# Side-chain changes in a nanobody modelled against DNA polymerase beta subunit

The target, DNA polymerase beta subunit (possibly a single domain of it): MTKLSISNSDKKILEQILSKYPYRFYAYGSRTKGTARKYSDLDLCYQEEIPSYVLIEIKKDLEESNLPFIVELVNWKYMRPTFQKMIKKDLLPLS

The starting nanobody, numbered sequentially along its chain: EVQLVESGGGLVQAGDSLRLSCTASGRISRIISGAWFRQAPGKEREFVSVIILDRGRTDYADSVRGRFSISADSAKNTVYLQMNSLKPEDTAVYYCAVNVETRDRDGEPIVPELHWGQGTQVTVSS

Folding the sequences together gives this model.
């Protein structure tokens, strides 16, 4: 079972920010594999198109938060297909 | 617990209008945000419109800008999509997605959750 490697307080901050927006986000990378370091980025992707102004607002909310790491947001459709295949089974839906 | 019901779809002629509704039921405190997506046969699901209530933000896909309008009625826990000047290329199953805030028995807010409707068919004939 894949679990997100962040503190409960950080998870609450993340959920409060993301739940303002009508989009599903998925975690991948080190924080889903048990290999994350203290300051590792949190890698998120989304599959539905997000208009650029809304995406800027999401990024600003994340940047201005008390999260102790950077949150990277990537559109799934622009990932390389070989990378998509590698991580697809391990995508962790948030919220 | 929370369920979304889309309605208002149907078969219409090019140039007609339709109004889609997406109503949330359950222990709803308020709607935080909503969006409409659509999926035509053989195509991937695409964004149509979004409303972010606390930011006063609405936005639209370029293909529908100026023809479609998103709104919400907080008293009815409903998000709407007004679709004017419909074209055959608007034919699709339309899905709503809504973030809703609920409250527990003690009145404490529960973190909003994203819910999806099952979809409503819109068919525009020429």
């Amino acid at each position: 079972m894949t679990k997100l490697s962040i503190s409960n307080s950080d998870k609450k901050i993340l959920e409060q920010i993301l739940s303002k927006y009508p989009y599903r986000f998925y975690a991948y990378g080190s924080r889903t594999k048990g290999t994350a370091r203290k300051y590792s980025d949190l890698d998120l992707c989304y599959q539905e198109e997000i208009p650029s102004y809304v995406l800027i607002e999401i990024k600003k909310d994340l940047e201005e938060s008390n999260l102790p790491f950077i949150v990277e947001l990537v559109n799934w459709k622009y990932m390389r297909p070989t990378f998509q295949k590698m991580i697809k089974k391990d995508l962790l839906p948030l919220s | 617990e929370v369920q979304l019901v889309e309605s208002g779809g149907g078969l219409v002629q090019a140039g007609d209008s339709l109004r889609l509704s997406c109503t949330a039921s359950g222990r709803i405190s308020r709607i935080i945000s909503g969006a409409w997506f659509r999926q035509a046969p053989g195509k991937e699901r695409e964004f149509v419109s979004v409303i972010i209530l606390d930011r006063g933000r609405t936005d639209y896909a370029d293909s529908v800008r100026g023809r479609f309008s998103i709104s919400a009625d907080s008293a009815k826990n409903t998000v709407y999509l007004q679709m004017n000047s419909l074209k055959p290329e608007d034919t699709a199953v339309y899905y709503c997605a809504v973030n809703v805030e609920t409250r527990d028995r003690d009145g404490e807010p529960i973190v909003p959750e994203l819910h999806w409707g099952q979809g409503t068919q819109v068919t525009v004939s020429s």

Nothing here was measured: the structures and the effects on binding all came from a prediction model.

## CDR1 and CDR2 at the target's Lys20–Pro22

The predicted effect of the first mutation, Ser33Leu in CDR1, was much weaker binding. The serine had hydrogen-bonded to the backbone of the target's Lys20 and rested against Pro22. A leucine side chain cannot form that bond and may have been too bulky, although the variant could not be placed reliably enough to tell. The starting design remained the template, the best design so far and the basis for the next step.

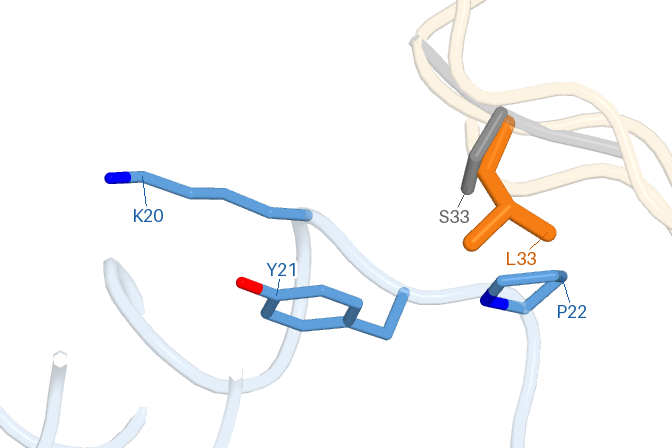
Ser33Leu overlaid on the earlier pose near Lys20, Tyr21 and Pro22, with the old side chain gray, the new one orange and target residues blue. In every panel, a dashed line is a polar contact in that particular model; some don't hold up in repeat predictions, and the text doesn't count them.

Step 2 paired Ile52Tyr with Arg55Tyr in CDR2, and was predicted to be a large regression from the template. Ile52 had lain against the target's Tyr21, while Arg55 had formed salt bridges with Glu57 and Asp61, despite sitting near the positive Lys20. No dependable pose emerged. Lost charge pairing or crowding by the new rings could have been responsible.

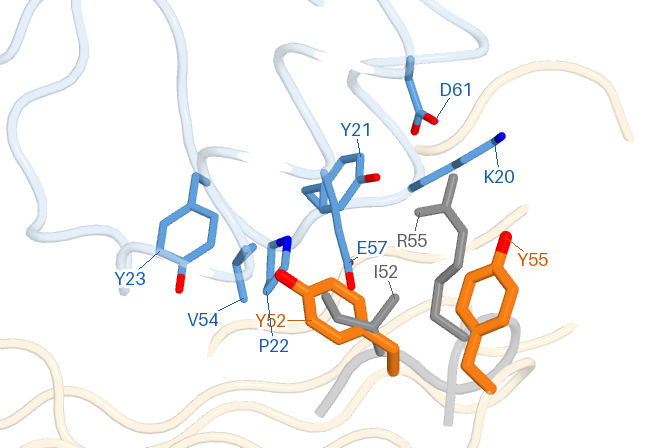
Ile52Tyr and Arg55Tyr overlaid on the earlier pose near the target's Tyr21, Glu57 and Asp61.

Had the binder taken on Ile52Gly alone, the expected result would have been a severe loss of binding. Glycine left no side chain to cover the target's Tyr21, and the docking was again uncertain. This suggested that hydrophobic contact here helped seat the nanobody.

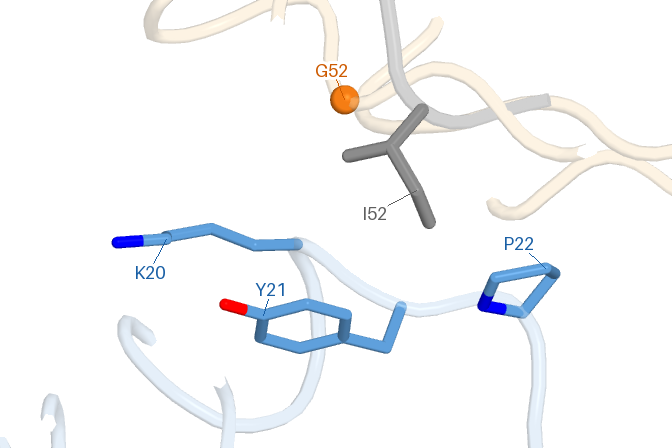
Ile52Gly beside the target's Lys20, Tyr21 and Pro22.

## CDR3 and CDR1 along the target's Leu18–Arg24

In the computational screen, Leu114Gly in CDR3 was predicted to weaken binding. Leucine had spanned the target's Pro22, Tyr23 and Arg24, whereas glycine held no lasting contact. The binder's Trp116 now met Arg24 and its Ile52 reached Val54, but its Arg45 came close to the like-charged Arg24. Its Glu44 also lost a salt bridge to Lys77, and its Asn99 a hydrogen bond to Tyr21, so the effect apparently spread beyond the cavity.

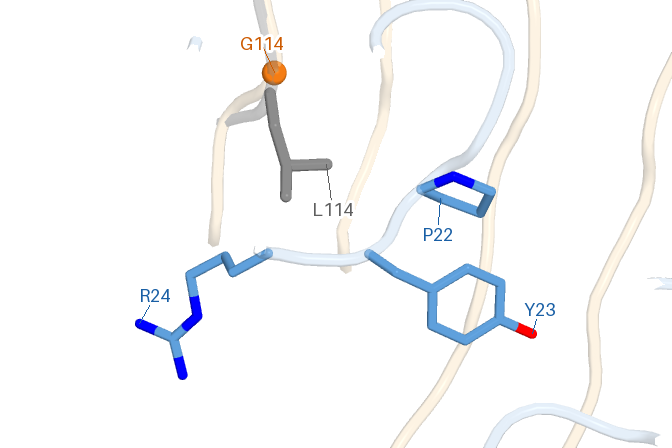
Leu114Gly beside the target's Pro22, Tyr23 and Arg24.

The predicted effect of Asn99Lys, also in CDR3, was stronger binding. Asparagine had touched the target's Ser19 and hydrogen-bonded to the backbone of Tyr21. Lysine bonded to the backbones of Leu18, Tyr21 and Tyr23 while lying along Ser19, Tyr21 and Pro22. Where a helix gives way to a loop, as it did here, carbonyl oxygens are often left unpaired, and lysine's long reach and charged amine probably suited them. This variant became the template.

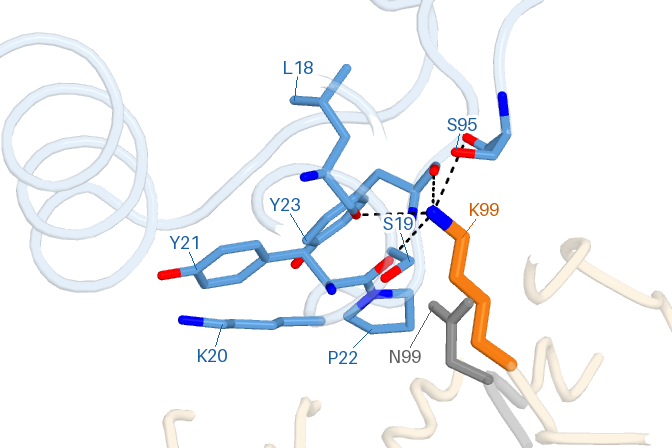
Asn99Lys with the target's Leu18 through Tyr23.

Step 6, Gly34Ala in CDR1, brought no predicted change from the template. Both residues only grazed the target's Pro22, so the added methyl group seemed to have little to offer. The binder's Lys99 stopped packing against Tyr21 at no evident cost, and the mutation was not kept.

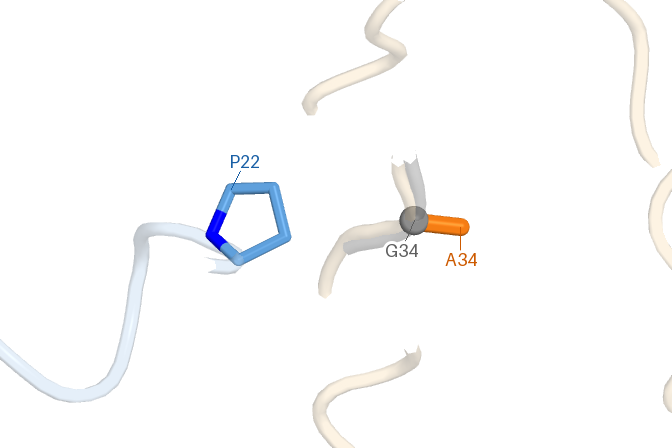
Gly34Ala near the target's Pro22.

With Leu114Met, the modelled result was a large loss of binding. Methionine lay against the target's Pro22, Tyr23 and Arg24 just as leucine had, so the contacts did not explain the drop. Its greater flexibility was one possible cause.

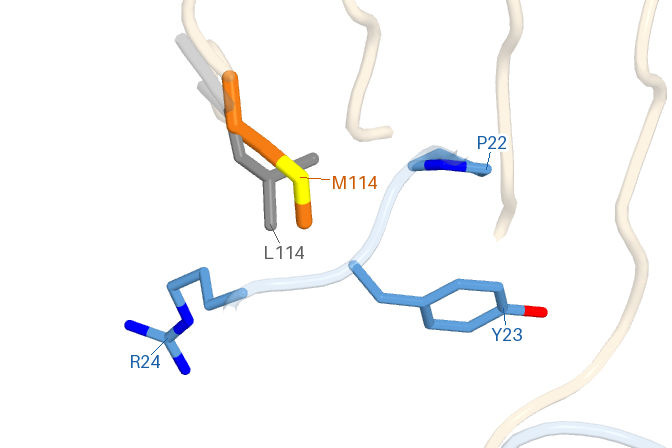
Leu114Met against the target's Pro22, Tyr23 and Arg24.

In the screen, Gly34Gln together with Lys99Tyr was predicted to weaken binding sharply. Tyrosine could hardly have reproduced the lysine's bonds to the target backbone at Leu18, Tyr21 and Tyr23, and glutamine added bulk where glycine had only brushed Pro22. The pose was unresolved, and neither mutation could be singled out.

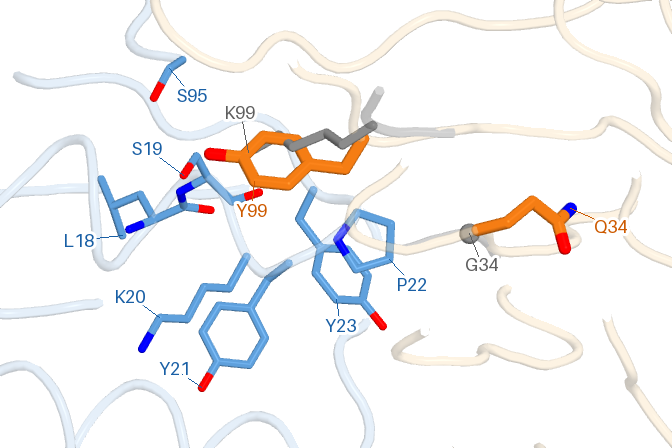
Gly34Gln and Lys99Tyr overlaid on the earlier pose near the target's Leu18 through Tyr23.

The computed effect of combining Lys99Ala and Pro112Asn in CDR3 was weaker binding. Alanine gave up the lysine's hydrogen bonds and scarcely reached the target's Ser19 and Lys20, while Asn112 kept the proline's contact with Ser19. Elsewhere, the binder's Arg45 lost its salt bridge to Glu48 and approached Arg24. The missing amine was a plausible cause, though losing proline could also have loosened the loop.

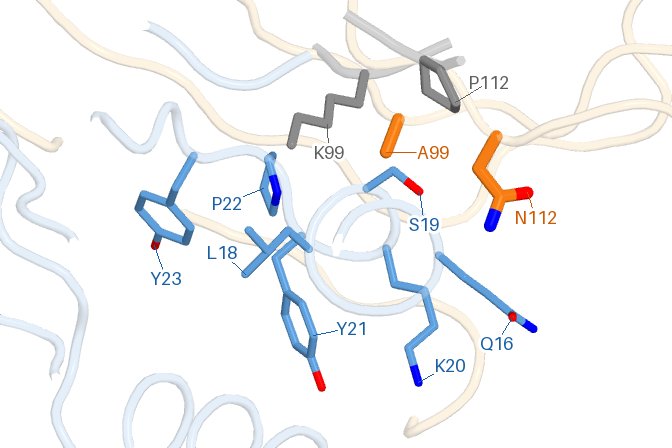
Lys99Ala and Pro112Asn beside the target's Leu18, Ser19, Lys20, Tyr21 and Tyr23.

## The target's acidic helix, Ser19 and Pro22

Step 10, Arg55Asp with Pro112Ala, was a large computed regression from the template. There, Arg55 had hydrogen-bonded to the target's Tyr21 as well as pairing with Glu57 and Asp61, and Pro112 had rested on Ser19. Aspartate would be expected to repel those acidic residues, but with an accompanying mutation and no trustworthy pose, that remained an inference.

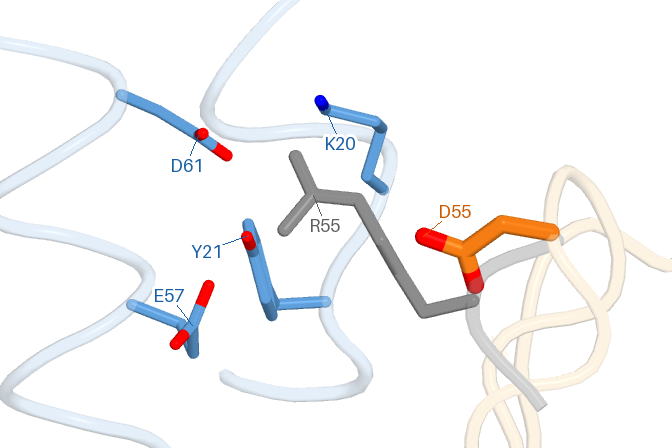
Arg55Asp near the target's Lys20, Tyr21, Glu57 and Asp61.

Had the binder adopted Ala35Val in CDR1 and Pro112Leu in CDR3, the predicted result would have been a loss of binding. Valine extended the alanine's contact with the target's Pro22 to Tyr23, but Leu112 no longer stayed on Ser19. The binder's Phe37 left Tyr23, its Leu114 left Pro22, and its Val111 moved from Glu15 to Ser19. The larger side chains seemed to displace existing packing.

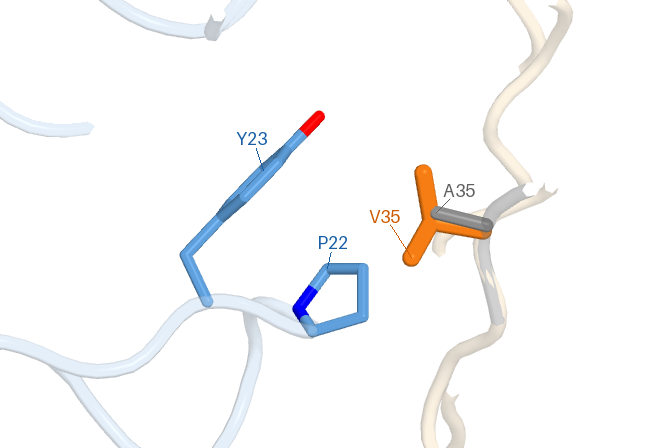
Ala35Val beside the target's Pro22 and Tyr23.

In the screen, the CDR1 pair Ile32Asn and Gly34Ala was predicted to strengthen binding. Isoleucine had leaned on the target's Lys20, whereas asparagine hydrogen-bonded to the backbone of Ser19. Ala34 still only skimmed Pro22. Because Gly34Ala alone had been neutral on the same template, Asn32 probably supplied the gain, its amide suiting the polar helix end. Both mutations joined Lys99 in the new template.

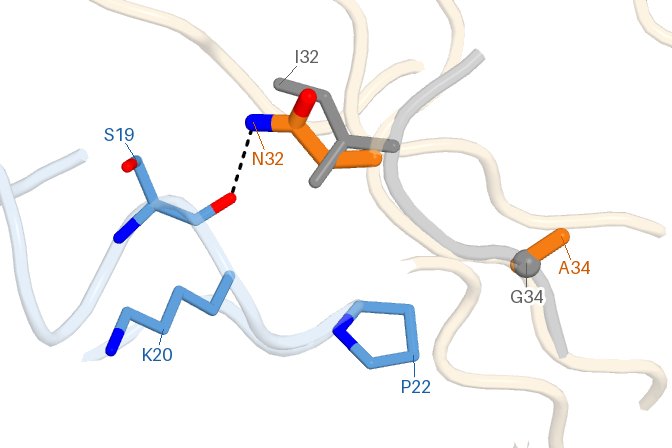
Ile32Asn and Gly34Ala near the target's Ser19, Lys20 and Pro22.

The expected effect of Ala35Phe with Ile52Leu was far weaker binding. Ala35 had sat against the target's Pro22, and Ile52 by now touched both Tyr21 and Pro22. The model found no convincing placement for the variant. A phenyl ring may not have fitted in alanine's space, and leucine's different branching may have contributed.

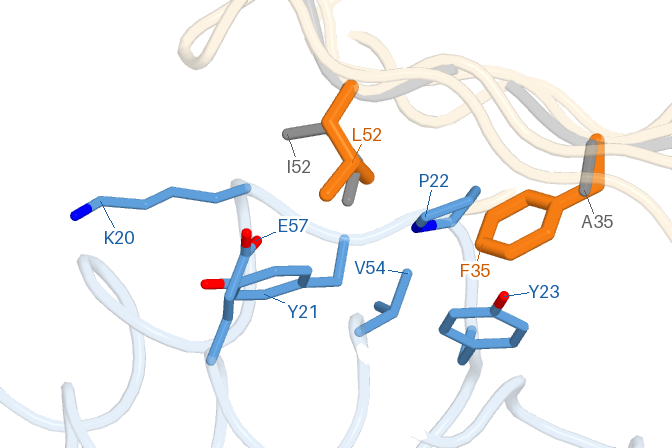
Ala35Phe and Ile52Leu overlaid on the earlier pose near the target's Tyr21, Pro22 and Tyr23.

## Around the target's Tyr21–Arg24 loop and the interface rim

Step 14, Glu101Arg in CDR3, was a predicted regression from the template. Neither residue made persistent contact with the target, so the contacts offered no explanation. Reversing the charge might have altered the loop's conformation or its longer-range electrostatics.

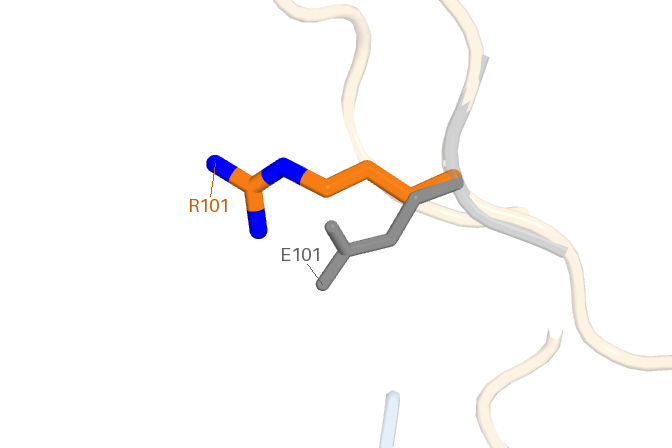
Glu101Arg, with no target residue near enough to be drawn.

Had the binder taken on Ser33Ala and Ile52Ala, the expected result would have been a steep loss of binding. Ala33 still touched the target's Tyr21 and Pro22 but lacked the serine's hydrogen bond to Lys20. Ala52 lost hold of Tyr21 and Pro22 and only brushed Lys20. The damage at position 52 echoed Ile52Gly, though each mutation's share was unknown.

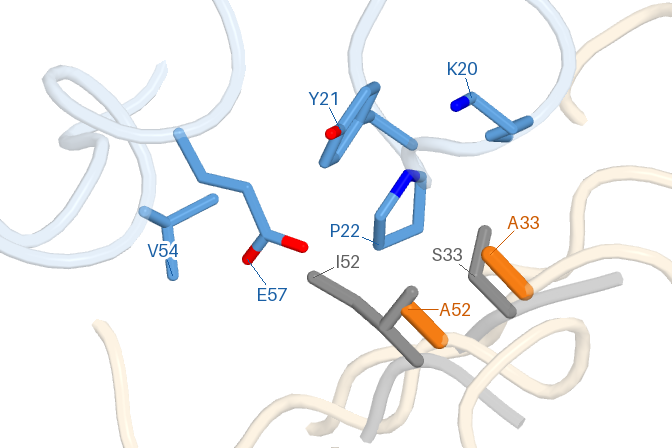
Ser33Ala and Ile52Ala beside the target's Lys20, Tyr21 and Pro22.

In the screen, Val50Met in CDR2 was predicted to weaken binding greatly. Valine had packed against the target's Pro22, but the longer methionine met Val54 instead. The binder's Asp59 lost contact with Pro51, and a new backbone hydrogen bond between its Pro112 and the target's Ser95 did not compensate. A compact side chain appeared to fit better.

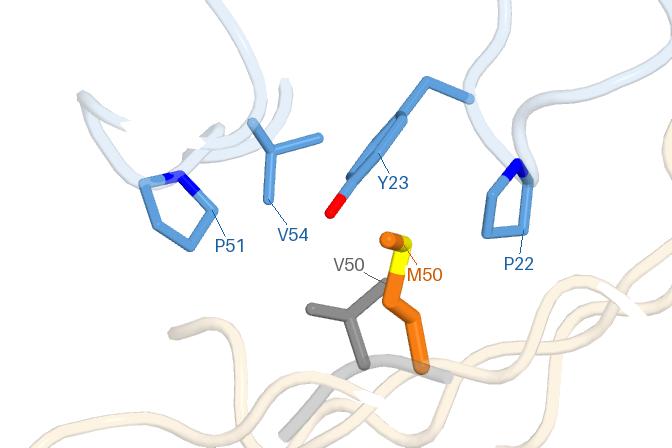
Val50Met among the target's Pro22, Tyr23, Pro51 and Val54.

The modelled effect of Asn32Ser with Ser33Asn, an exchange of CDR1 neighbours, was much weaker binding. Ser32 made no stable contact, but Asn33 bonded to the target backbone at both Ser19 and Lys20 and packed along Lys20, Tyr21 and Pro22. The contacts therefore did not account for the loss. Reaching the same partners from a different position may have imposed a poorer geometry.

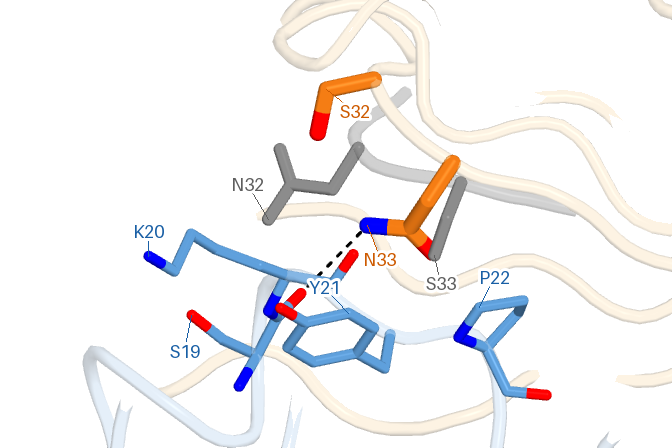
Asn32Ser and Ser33Asn beside the target's Ser19 through Pro22.

Step 18, Asp54Ser in CDR2, showed no computed change from the template and was not adopted. Aspartate and serine each made only glancing contact with the target's Lys20. The negative charge apparently contributed little, even with a lysine nearby.

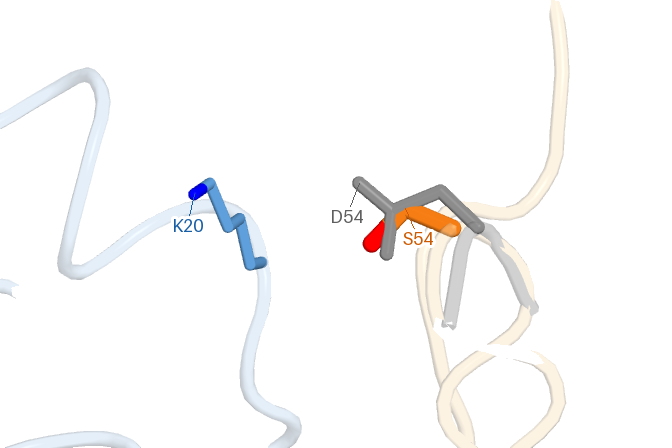
Asp54Ser near the target's Lys20.

With Leu114Phe, the predicted result was essentially no change in binding. Phenylalanine covered the target's Pro22, Tyr23 and Arg24 as leucine had and added a backbone hydrogen bond to Arg24, while the binder's Val111 lost contact with Glu15. The gain and loss may have cancelled, and the template kept its leucine.

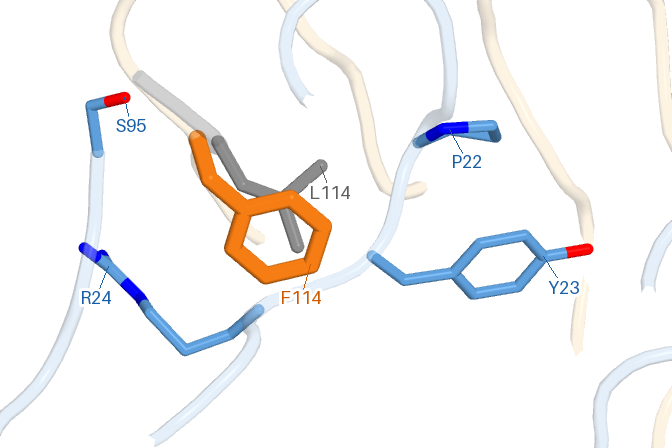
Leu114Phe with the target's Pro22, Tyr23, Arg24 and Ser95.

## The interface as a whole

The best design carried Ile32Asn, Gly34Ala and Asn99Lys. It was predicted to bind far better than the starting nanobody, although confidence in its modelled interface was only moderate.

Its sequence: EVQLVESGGGLVQAGDSLRLSCTASGRISRINSAAWFRQAPGKEREFVSVIILDRGRTDYADSVRGRFSISADSAKNTVYLQMNSLKPEDTAVYYCAVKVETRDRDGEPIVPELHWGQGTQVTVSS

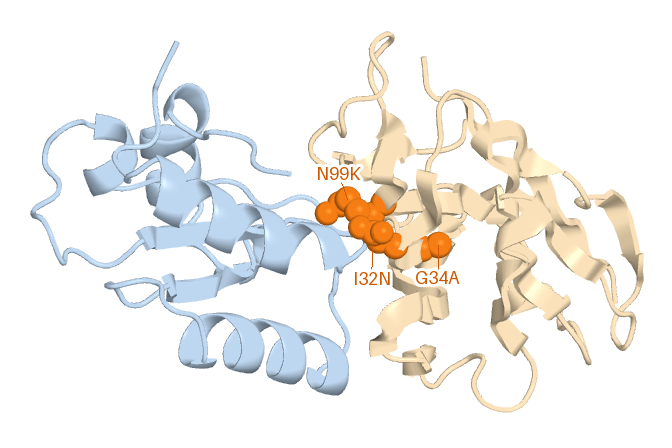
The final complex, with the target pale blue, the binder pale orange and side chains that differ from the start as orange spheres.

The predictions favored a binder that offered hydrogen-bond donors to the target's backbone from Leu18 to Tyr23: a long, charged lysine at position 99, an asparagine at 32 and a small serine at 33. Around the target's Tyr21–Arg24 loop they favored closely fitted hydrophobic residues, namely alanine at 35, valine at 50, isoleucine at 52, and leucine or phenylalanine at 114.

The binder's Arg55 and Arg57 complemented the target's acidic helix, and its framework residues Phe37, Glu44, Arg45, Phe47 and Trp116 added packing and salt bridges, though none of these was tested alone. Position 34 accepted glycine or alanine, and position 54 aspartate or serine.

The predictions argued against glycine at 52 or 114, methionine at 50 or 114, leucine at 33 and arginine at 101. Variants that enlarged Ala35 or replaced Arg55 or Pro112 also fared poorly, but always alongside another mutation, so those warnings were less certain.